The target was 3-[(3aS,4S,7aS)-7a-methyl-1,5-dioxo-octahydro-1H-inden-4-yl]propanoyl:CoA ligase, a bacterial enzyme.

Target sequence, possibly a single domain: MIISGGENIYPAEVESVMLGHPDVAEAALIGVPDPEWGEVGRAIVVRRPGSALTEAELLAYLRSRLASYKVPKFVVFVEDLPKTGAGKIDRAMLRRCYGNQ

Starting antibody Fv, numbered sequentially along each chain: VH: QVQLVQSEAEVKKPGSSVKVSCKASGGTFRSYLLSWVRQAPGQGLEWMGGILEAIRYINYAQKFQGRVTITADKSTSTAYMELSSLRSEDTAVYYCAREDSADDDDDESNTTYWGQGTLVTVSS VL: DIQMTQSPSSLSASVGDRVTITCRASQSIEDELNWYQQKPGKAPKLLIYAADKLQSGVPSRFSGSGSGTDFTLTISSLQPEDFATYYCQQVYTMPLTFGQGTKVEIK

Modelled complex:
């Protein structure tokens, strides 16, 4: 759970909406510190091969589908996501790498 | 089964650089954090930095910032750690280690592999 | 950076003794703490991950406990092969950091 300006953001809800985009292959949402809001969302996104999806386009897609405080402040496009030994997305590793500024 | 094999021991003069390699066989480290850890004679373990290639993430411990460079070569499954401006205090065994984190789900075993270590001796 | 303070720095014990080693973090690391065993001339070996989870192949006489800032490694009945140096490591946030180590010696 991410708390932004006193509001609760549940990563699974936002991730589900991101995965609804036809050019998104994988997505994870983590909380990062923000001086104004306490925490904000950072989206870490794997695009489908050949996609030219931009941060602006994904954020516009999310704004039309989510309350404004739930929209990630940042999007990072990556080639792949870290995995656990079982092959699931390693969200603890993402938070470890990106969760503290 | 993954195995991390490091380059051989080196003797270096002060002021020079050393580049230690770490090759993964039987797997890859692209989706996992690969860390470099050193240990001076009679001393404890010291984390130097790490690379997570999948997300293009690199982090260096503050003590080594500006002297250490960590890189990886996807085609050979090999990571490198280069330490510049060597001093006698840099004499140590240098390890690479690959680990995933434990998941909150508790369903999986932790996978952790350490290289055999590379002794770097810095002397005039 | 998160400092990890290990105590004691060394101890002497006999085979069969119960041994307790503590590790304190300078801020909460939840349960993201590893314990390693290292014998002279060897790479460290993972014993415990996530504060209290036993790595596969590690004898059940080893156990870990704690969360937040205070953690404990316990060896319930020390064996001859357990004389080694033990390290904690926080894996909660970068940079990762080790405790100073605890050397367990024969009394």
């Amino acid at each position: 759970m991410i708390i932004s300006g006193g509001e609760n953001i549940y990563p699974a809800e936002v991730e589900s909406v991101m995965l609804g985009h036809p050019d998104v292959a994988e997505a994870a949402l983590i909380g990062v510190p923000d001086p104004e809001w306490g925490e904000v969302g950072r989206a870490i996104v794997v695009r489908r091969p050949g996609s030219a999806l931009t941060e602006a386009e994904l954020l516009a897609y999310l704004r039309s589908r989510l309350a404004s405080y739930k929209v990630p402040k940042f999007v990072v496009f990556v080639e792949d996501l870290p995995k656990t030994g079982a092959g699931k997305i390693d969200r603890a590793m993402l938070r470890r790498c990106y969760g503290n500024q | 089964q993954v195995q991390l094999v490091q380059s051989e021991a080196e003797v270096k003069k002060p002021g020079s650089s050393v580049k230690v390699s770490c090759k993964a066989s039987g797997g890859t480290f692209r989706s996992y954090l690969l860390s470099w850890v050193r240990q001076a004679p009679g001393q404890g373990l010291e984390w130097m930095g790490g690379i997570l290639e999948a997300i293009r993430y690199i982090n260096y411990a503050q003590k080594f910032q500006g002297r250490v460079t960590i890189t990886a070569d996807k085609s050979t499954s090999t990571a490198y750690m280069e330490l510049s401006s060597l001093r006698s205090e840099d004499t140590a065994v240098y390890y690479c280690a690959r680990e995933d984190s434990a998941d909150d789900d508790d369903d999986e075993s932790n996978t952790t592999y350490w290289g055999q270590g590379t002794l770097v001796t810095v002397s005039s | 950076d998160i400092q990890m303070t290990q105590s004691p720095s060394s101890l002497s014990a006999s085979v069969g003794d119960r041994v307790t080693i503590t590790c304190r973090a300078s801020q909460s690391i939840e349960d993201e703490l590893n314990w390693y065993q290292q014998k002279p001339g060897k790479a460290p070996k993972l014993l415990i991950y996530a504060a209290d989870k036993l790595q596969s192949g590690v004898p059940s006489r080893f156990s870990g406990s704690g969360s937040g800032t205070d953690f404990t490694l316990t060896i319930s009945s020390l064996q001859p092969e357990d004389f080694a140096t033990y390290y904690c490591q926080q894996v909660y946030t970068m940079p990762l950091t080790f405790g100073q180590g605890t050397k367990v010696e024969i009394k």

All structures and binding outcomes below were computed, and none was measured in the lab.

The first step was heavy-chain L52F/Y57F in CDR-H2, where L52 had rested against target P82 and Y57 against target C97. Binding was predicted to improve, and the variant became the template, the best design so far and the basis for further mutations. F52 kept P82 and reached M93, while F57 touched both C97 and Y98. The rings probably covered this largely nonpolar patch more fully, though neither mutation could be credited alone.

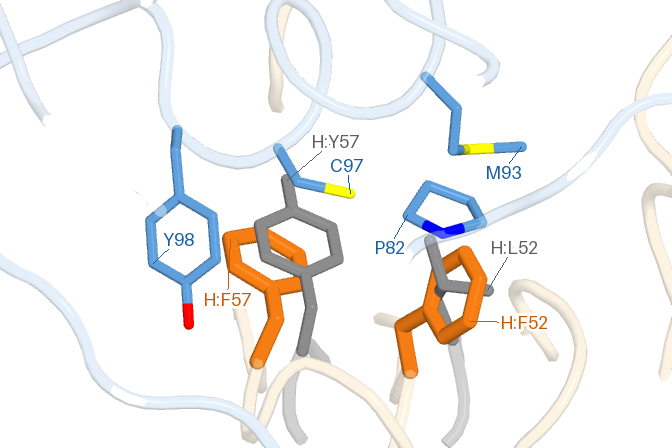
Heavy-chain L52F/Y57F beside target P82, M93, C97 and Y98, with old side chains in gray, new ones in orange and target residues in blue. Each close-up shows one of several predicted models, with close polar atoms joined by dashes; the text follows the consensus of the predictions, so the two can differ.

Heavy-chain D103N/D105F altered CDR-H3. D103 had hydrogen-bonded to target T84 and formed a salt bridge with K88, whereas D105 had no lasting contact. The variant was predicted to bind as well as the template, which was retained. N103 only grazed G85, and F105 leaned on A86. Either the salt bridge contributed little or new contacts along the loop made up for it.

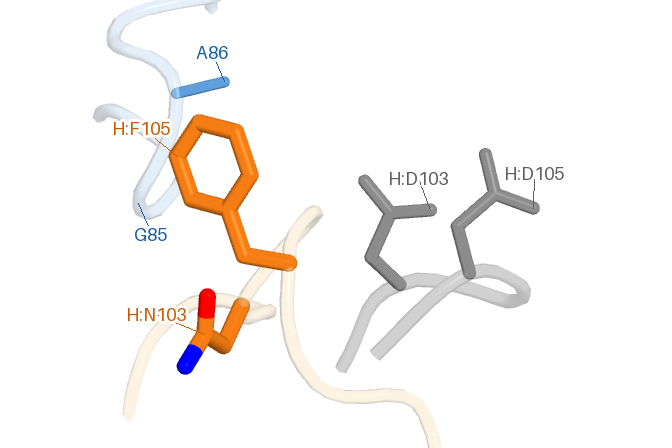
Heavy-chain D103N/D105F near target G85 and A86, with the old binder laid onto the new pose.

Light-chain M94F replaced a CDR-L3 methionine that lay against target R96 and C97. The complex was expected to form as readily as before, so the template stayed. F94 touched the same residues, suggesting that the site accepted a ring but offered it nothing extra.

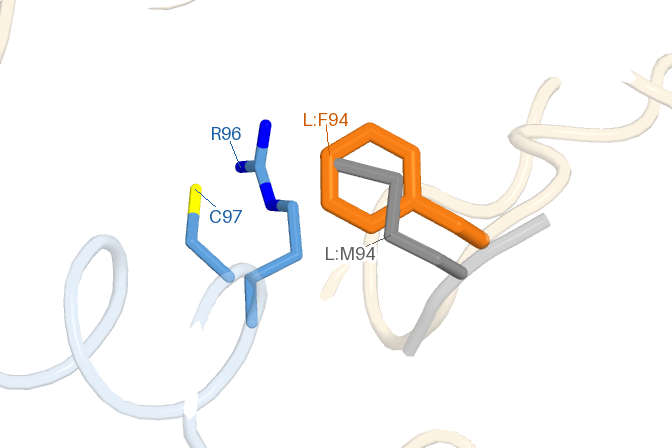
Light-chain M94F beside target R96 and C97.

Heavy-chain L33N came next, together with light-chain Y92R. L33, in CDR-H1, had touched target M93, while Y92 had lain along target R95 and hydrogen-bonded to it through the backbone. With these mutations the modelled complex weakened greatly, and both were dropped. N33 still met M93, but R92 put a positive charge close to R95. The binder moved, losing the backbone hydrogen bonds from heavy-chain A54 to target E79 and D80. Charge repulsion and a polar amide against methionine were both plausible causes.

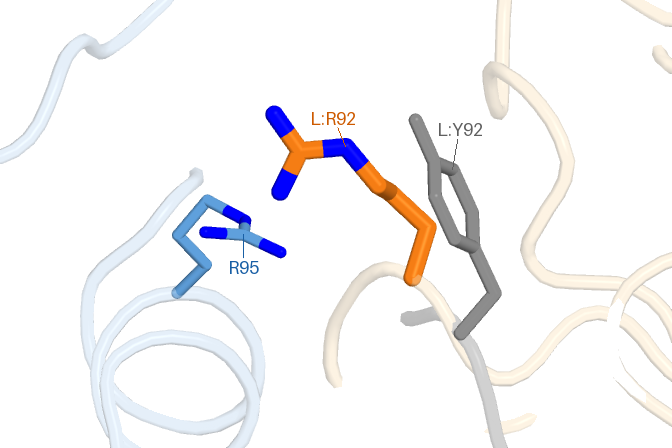
Light-chain Y92R beside target R95.

In heavy-chain I55R/D103G, the isoleucine had nestled among target V78, L94, C97 and Y98, and the aspartate had engaged T84 and K88. Set against the template, the variant's predicted binding was far worse, and it was discarded. Neither new residue held a contact, and the binder shifted, again losing the backbone bonds to E79 and D80. A charged arginine in a hydrophobic pocket was the likelier cause, since D103 had been replaced earlier without loss, although glycine might also have loosened CDR-H3.

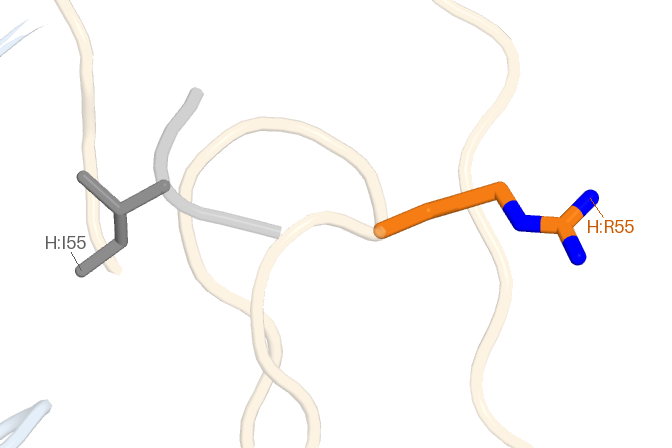
Heavy-chain I55R, with the old binder laid onto the new pose and no target residue near enough to draw.

The following step paired heavy-chain L33V, at the contact with target M93, with light-chain M94D, at the contact with R96 and C97. Predicted binding worsened sharply, leaving the template in place. V33 still touched M93, and D94 gained a salt bridge with R96 and backbone hydrogen bonds to R96 and N100. However, the C97 contact disappeared, as did the heavy-chain A54 bonds to E79 and D80. The new polar contacts apparently could not offset a shorter side chain at 33, the cost of burying a carboxylate at 94, or both.

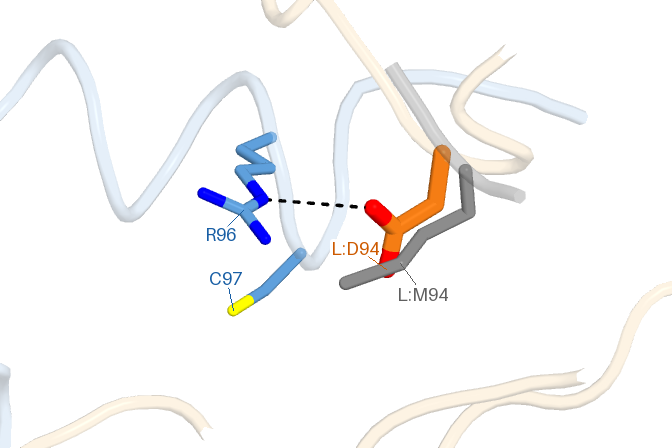
Light-chain M94D beside target R96 and C97.

Heavy-chain A54I enlarged the CDR-H2 residue whose backbone bonded to target E79 and D80. This variant was a better predicted binder than the template and replaced it. I54 preserved those bonds and added side-chain contact with D80, while neighboring I55 reached P82. The branched side chain probably helped by adding buried surface and favoring the extended backbone that such pairing needs.

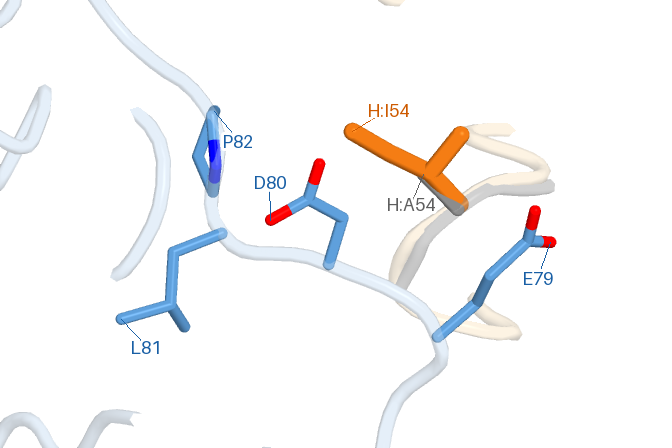
Heavy-chain A54I alongside target E79, D80, L81 and P82.

Heavy-chain F52M exchanged a ring that by then touched target P82, M93 and C97. In the prediction the complex formed about as readily, and F52 was kept. M52 held P82 and M93 but not C97, which suggested that nonpolar bulk mattered more here than aromaticity.

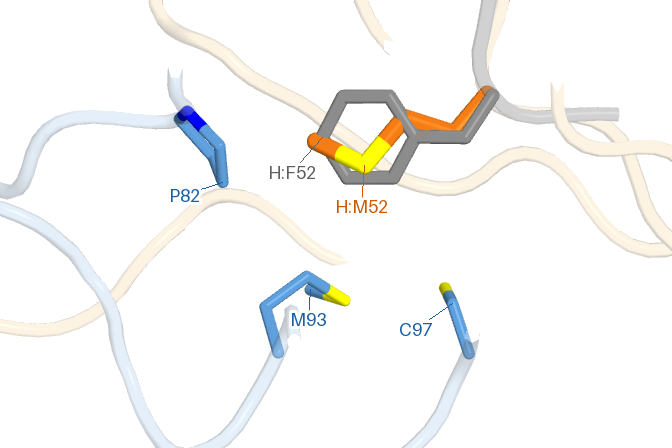
Heavy-chain F52M near target P82, M93 and C97.

Heavy-chain I55L was then combined with light-chain V91W. I55 had filled the pocket of target V78, P82, L94, C97 and Y98, and V91 had touched R96 and made a backbone hydrogen bond to it. The modelled complex strengthened, and both mutations entered the template. L55 reproduced the isoleucine's contacts, while W91 kept R96 and extended to M93. Heavy-chain E99 lost its contacts with those same residues. An indole suits both arginine and methionine, making W91 an attractive explanation, but it was never tested alone.

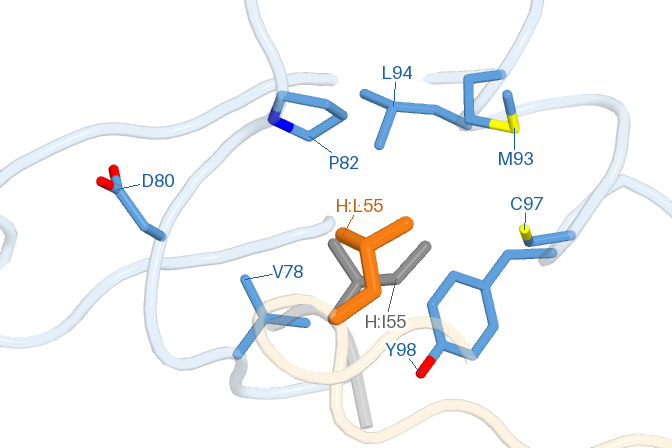
Heavy-chain I55L among target V78, P82, L94, C97 and Y98.

Heavy-chain D103Y and light-chain T93I changed an aspartate that now only brushed target T84 and a threonine hydrogen-bonded to target N100. Relative to the template, computed binding was equivalent, and neither was adopted. Y103 skimmed T84 and G85, and I93 lay against G99 and N100. Nonpolar contact may have substituted for the hydrogen bond at this edge of the site.

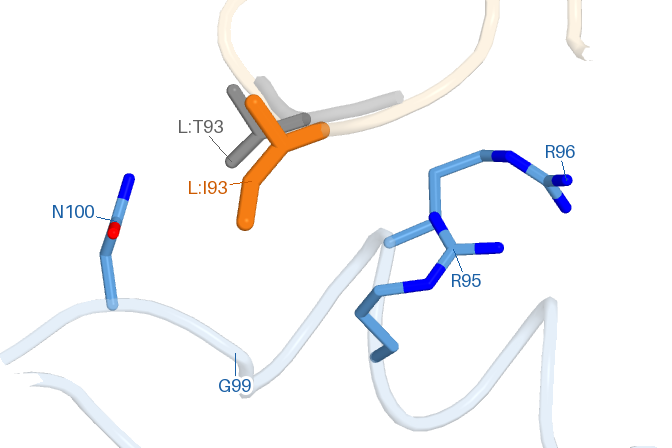
Light-chain T93I near target R95, R96, G99 and N100.

Heavy-chain R30K and light-chain E32V both altered salt-bridging residues: R30, in CDR-H1, had paired with target E79, and E32, in CDR-L1, with target R95 and R96. Binding was predicted to worsen, so the pair was set aside. K30 kept its charge but found no stable partner, and V32 made only slight contact with R96. Heavy-chain K74 picked up E79, so the uncompensated loss at the arginines may have mattered more.

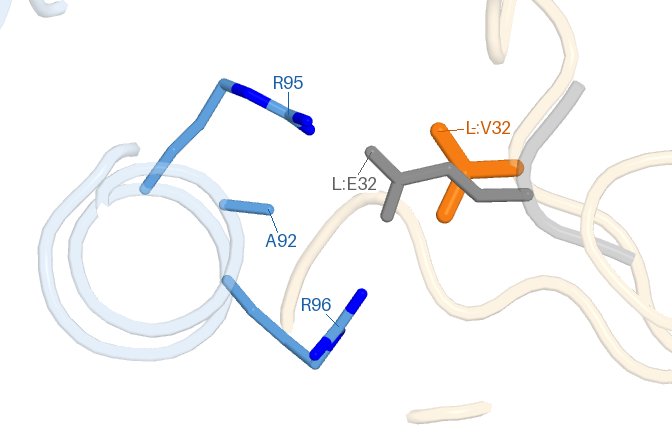
Light-chain E32V near target A92, R95 and R96.

Heavy-chain L55G removed the side chain lodged among target V78, P82, L94, C97 and Y98. The variant was a far poorer predicted binder than the template and was rejected. G55 scarcely reached V78 and Y98, and heavy-chain R30 and I54 lost their hold on E79. This single mutation was the clearest evidence that the position anchored CDR-H2, probably by filling the pocket and restraining the loop.

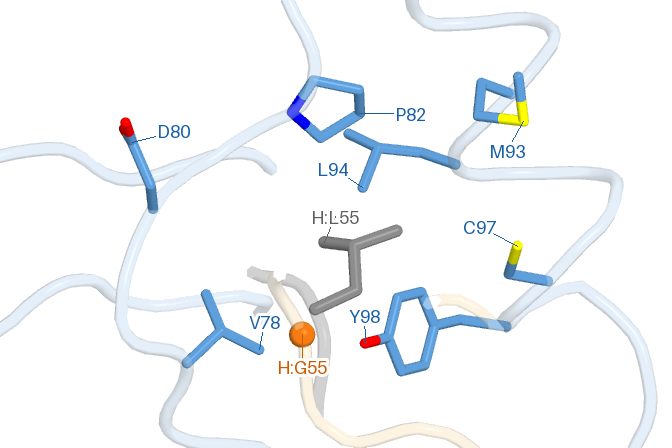
Heavy-chain L55G at the site formed by target V78, P82, L94, C97 and Y98.

Heavy-chain D105S/E108K returned to CDR-H3, where D105 now formed a salt bridge with target K88 and E108 had no persistent partner. The complex was expected to form just as readily, and the template was unchanged. Neither S105 nor K108 engaged the target. The K88 bridge again looked dispensable, perhaps because it was exposed on a mobile loop.

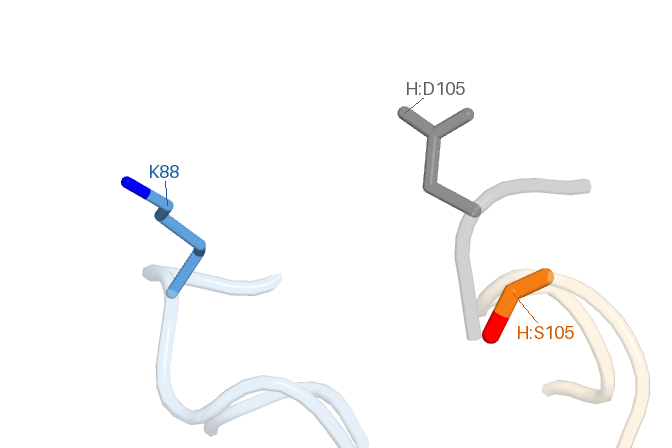
Heavy-chain D105S near target K88.

Light-chain E32N/M94L changed the glutamate bridging target R95 and R96 and the methionine resting on R96. The modelled complex became much weaker, and the mutations were not kept. N32 was only marginally in touch with the arginines, whereas L94 contacted R96 and C97. Across the interface, heavy-chain R30 and I54 let go of E79. Losing the negative charge was the likelier cause, in line with the E32V variant, though neither step isolated it.

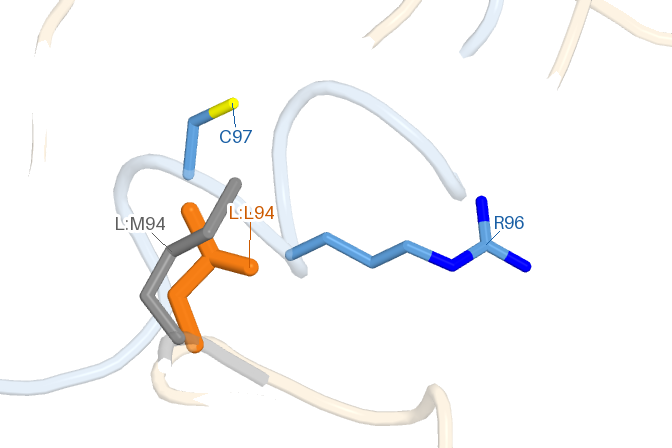
Light-chain M94L beside target R96 and C97.

Heavy-chain F57L and light-chain Y92F replaced a ring lying on target C97 and Y98 and a tyrosine lying along target R95. Compared with the template, predicted binding was far worse, and the template stood. L57 and F92 kept the same neighbors, but the backbone hydrogen bond to R95 vanished, along with heavy-chain bonds to E79 and the L33 contact with M93. The local contacts did not readily explain so large a drop; the ring at 57, the hydroxyl at 92 or both may have helped seat the binder.

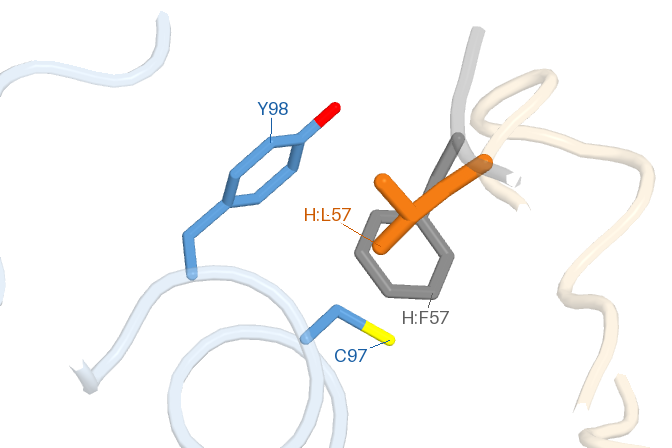
Heavy-chain F57L beside target C97 and Y98.

The best design overall carried heavy-chain L52F/A54I/I55L/Y57F and light-chain V91W. It was predicted to bind far better than the starting antibody, with a confidently modelled interface.

Final sequence: VH: QVQLVQSEAEVKKPGSSVKVSCKASGGTFRSYLLSWVRQAPGQGLEWMGGIFEILRFINYAQKFQGRVTITADKSTSTAYMELSSLRSEDTAVYYCAREDSADDDDDESNTTYWGQGTLVTVSS VL: DIQMTQSPSSLSASVGDRVTITCRASQSIEDELNWYQQKPGKAPKLLIYAADKLQSGVPSRFSGSGSGTDFTLTISSLQPEDFATYYCQQWYTMPLTFGQGTKVEIK

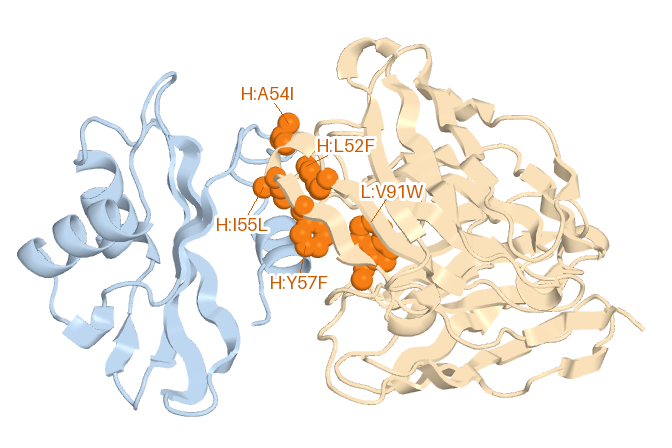
The whole final complex, with the target in pale blue, the binder in pale orange and side chains that differ from the start as orange spheres.

The predictions favored a hydrophobic CDR-H2 above all. Heavy-chain 55 needed leucine or isoleucine in the pocket of target V78, P82, L94, C97 and Y98. Around it, the preferred residues were isoleucine at 54, with its backbone paired to target E79 and D80, phenylalanine or methionine at 52 over P82 and M93, and phenylalanine at 57 over C97 and Y98. Heavy-chain L33 on target M93 and R30 opposite E79 were best left alone, although both were only changed alongside other residues.

On the light chain, the predictions favored meeting target R95 and R96 with glutamate at 32, tryptophan at 91, tyrosine at 92 and methionine or phenylalanine at 94. Light-chain 93 and heavy-chain 103, 105 and 108 tolerated substitution without predicted gain. The changes to avoid were emptying or charging the hydrophobic pocket, placing a positive charge beside R95 and removing the acid facing the arginines, with the last two inferred from paired mutations. Every large predicted loss also broke the backbone bond between heavy-chain 54 and target E79, making that contact worth checking in any new design.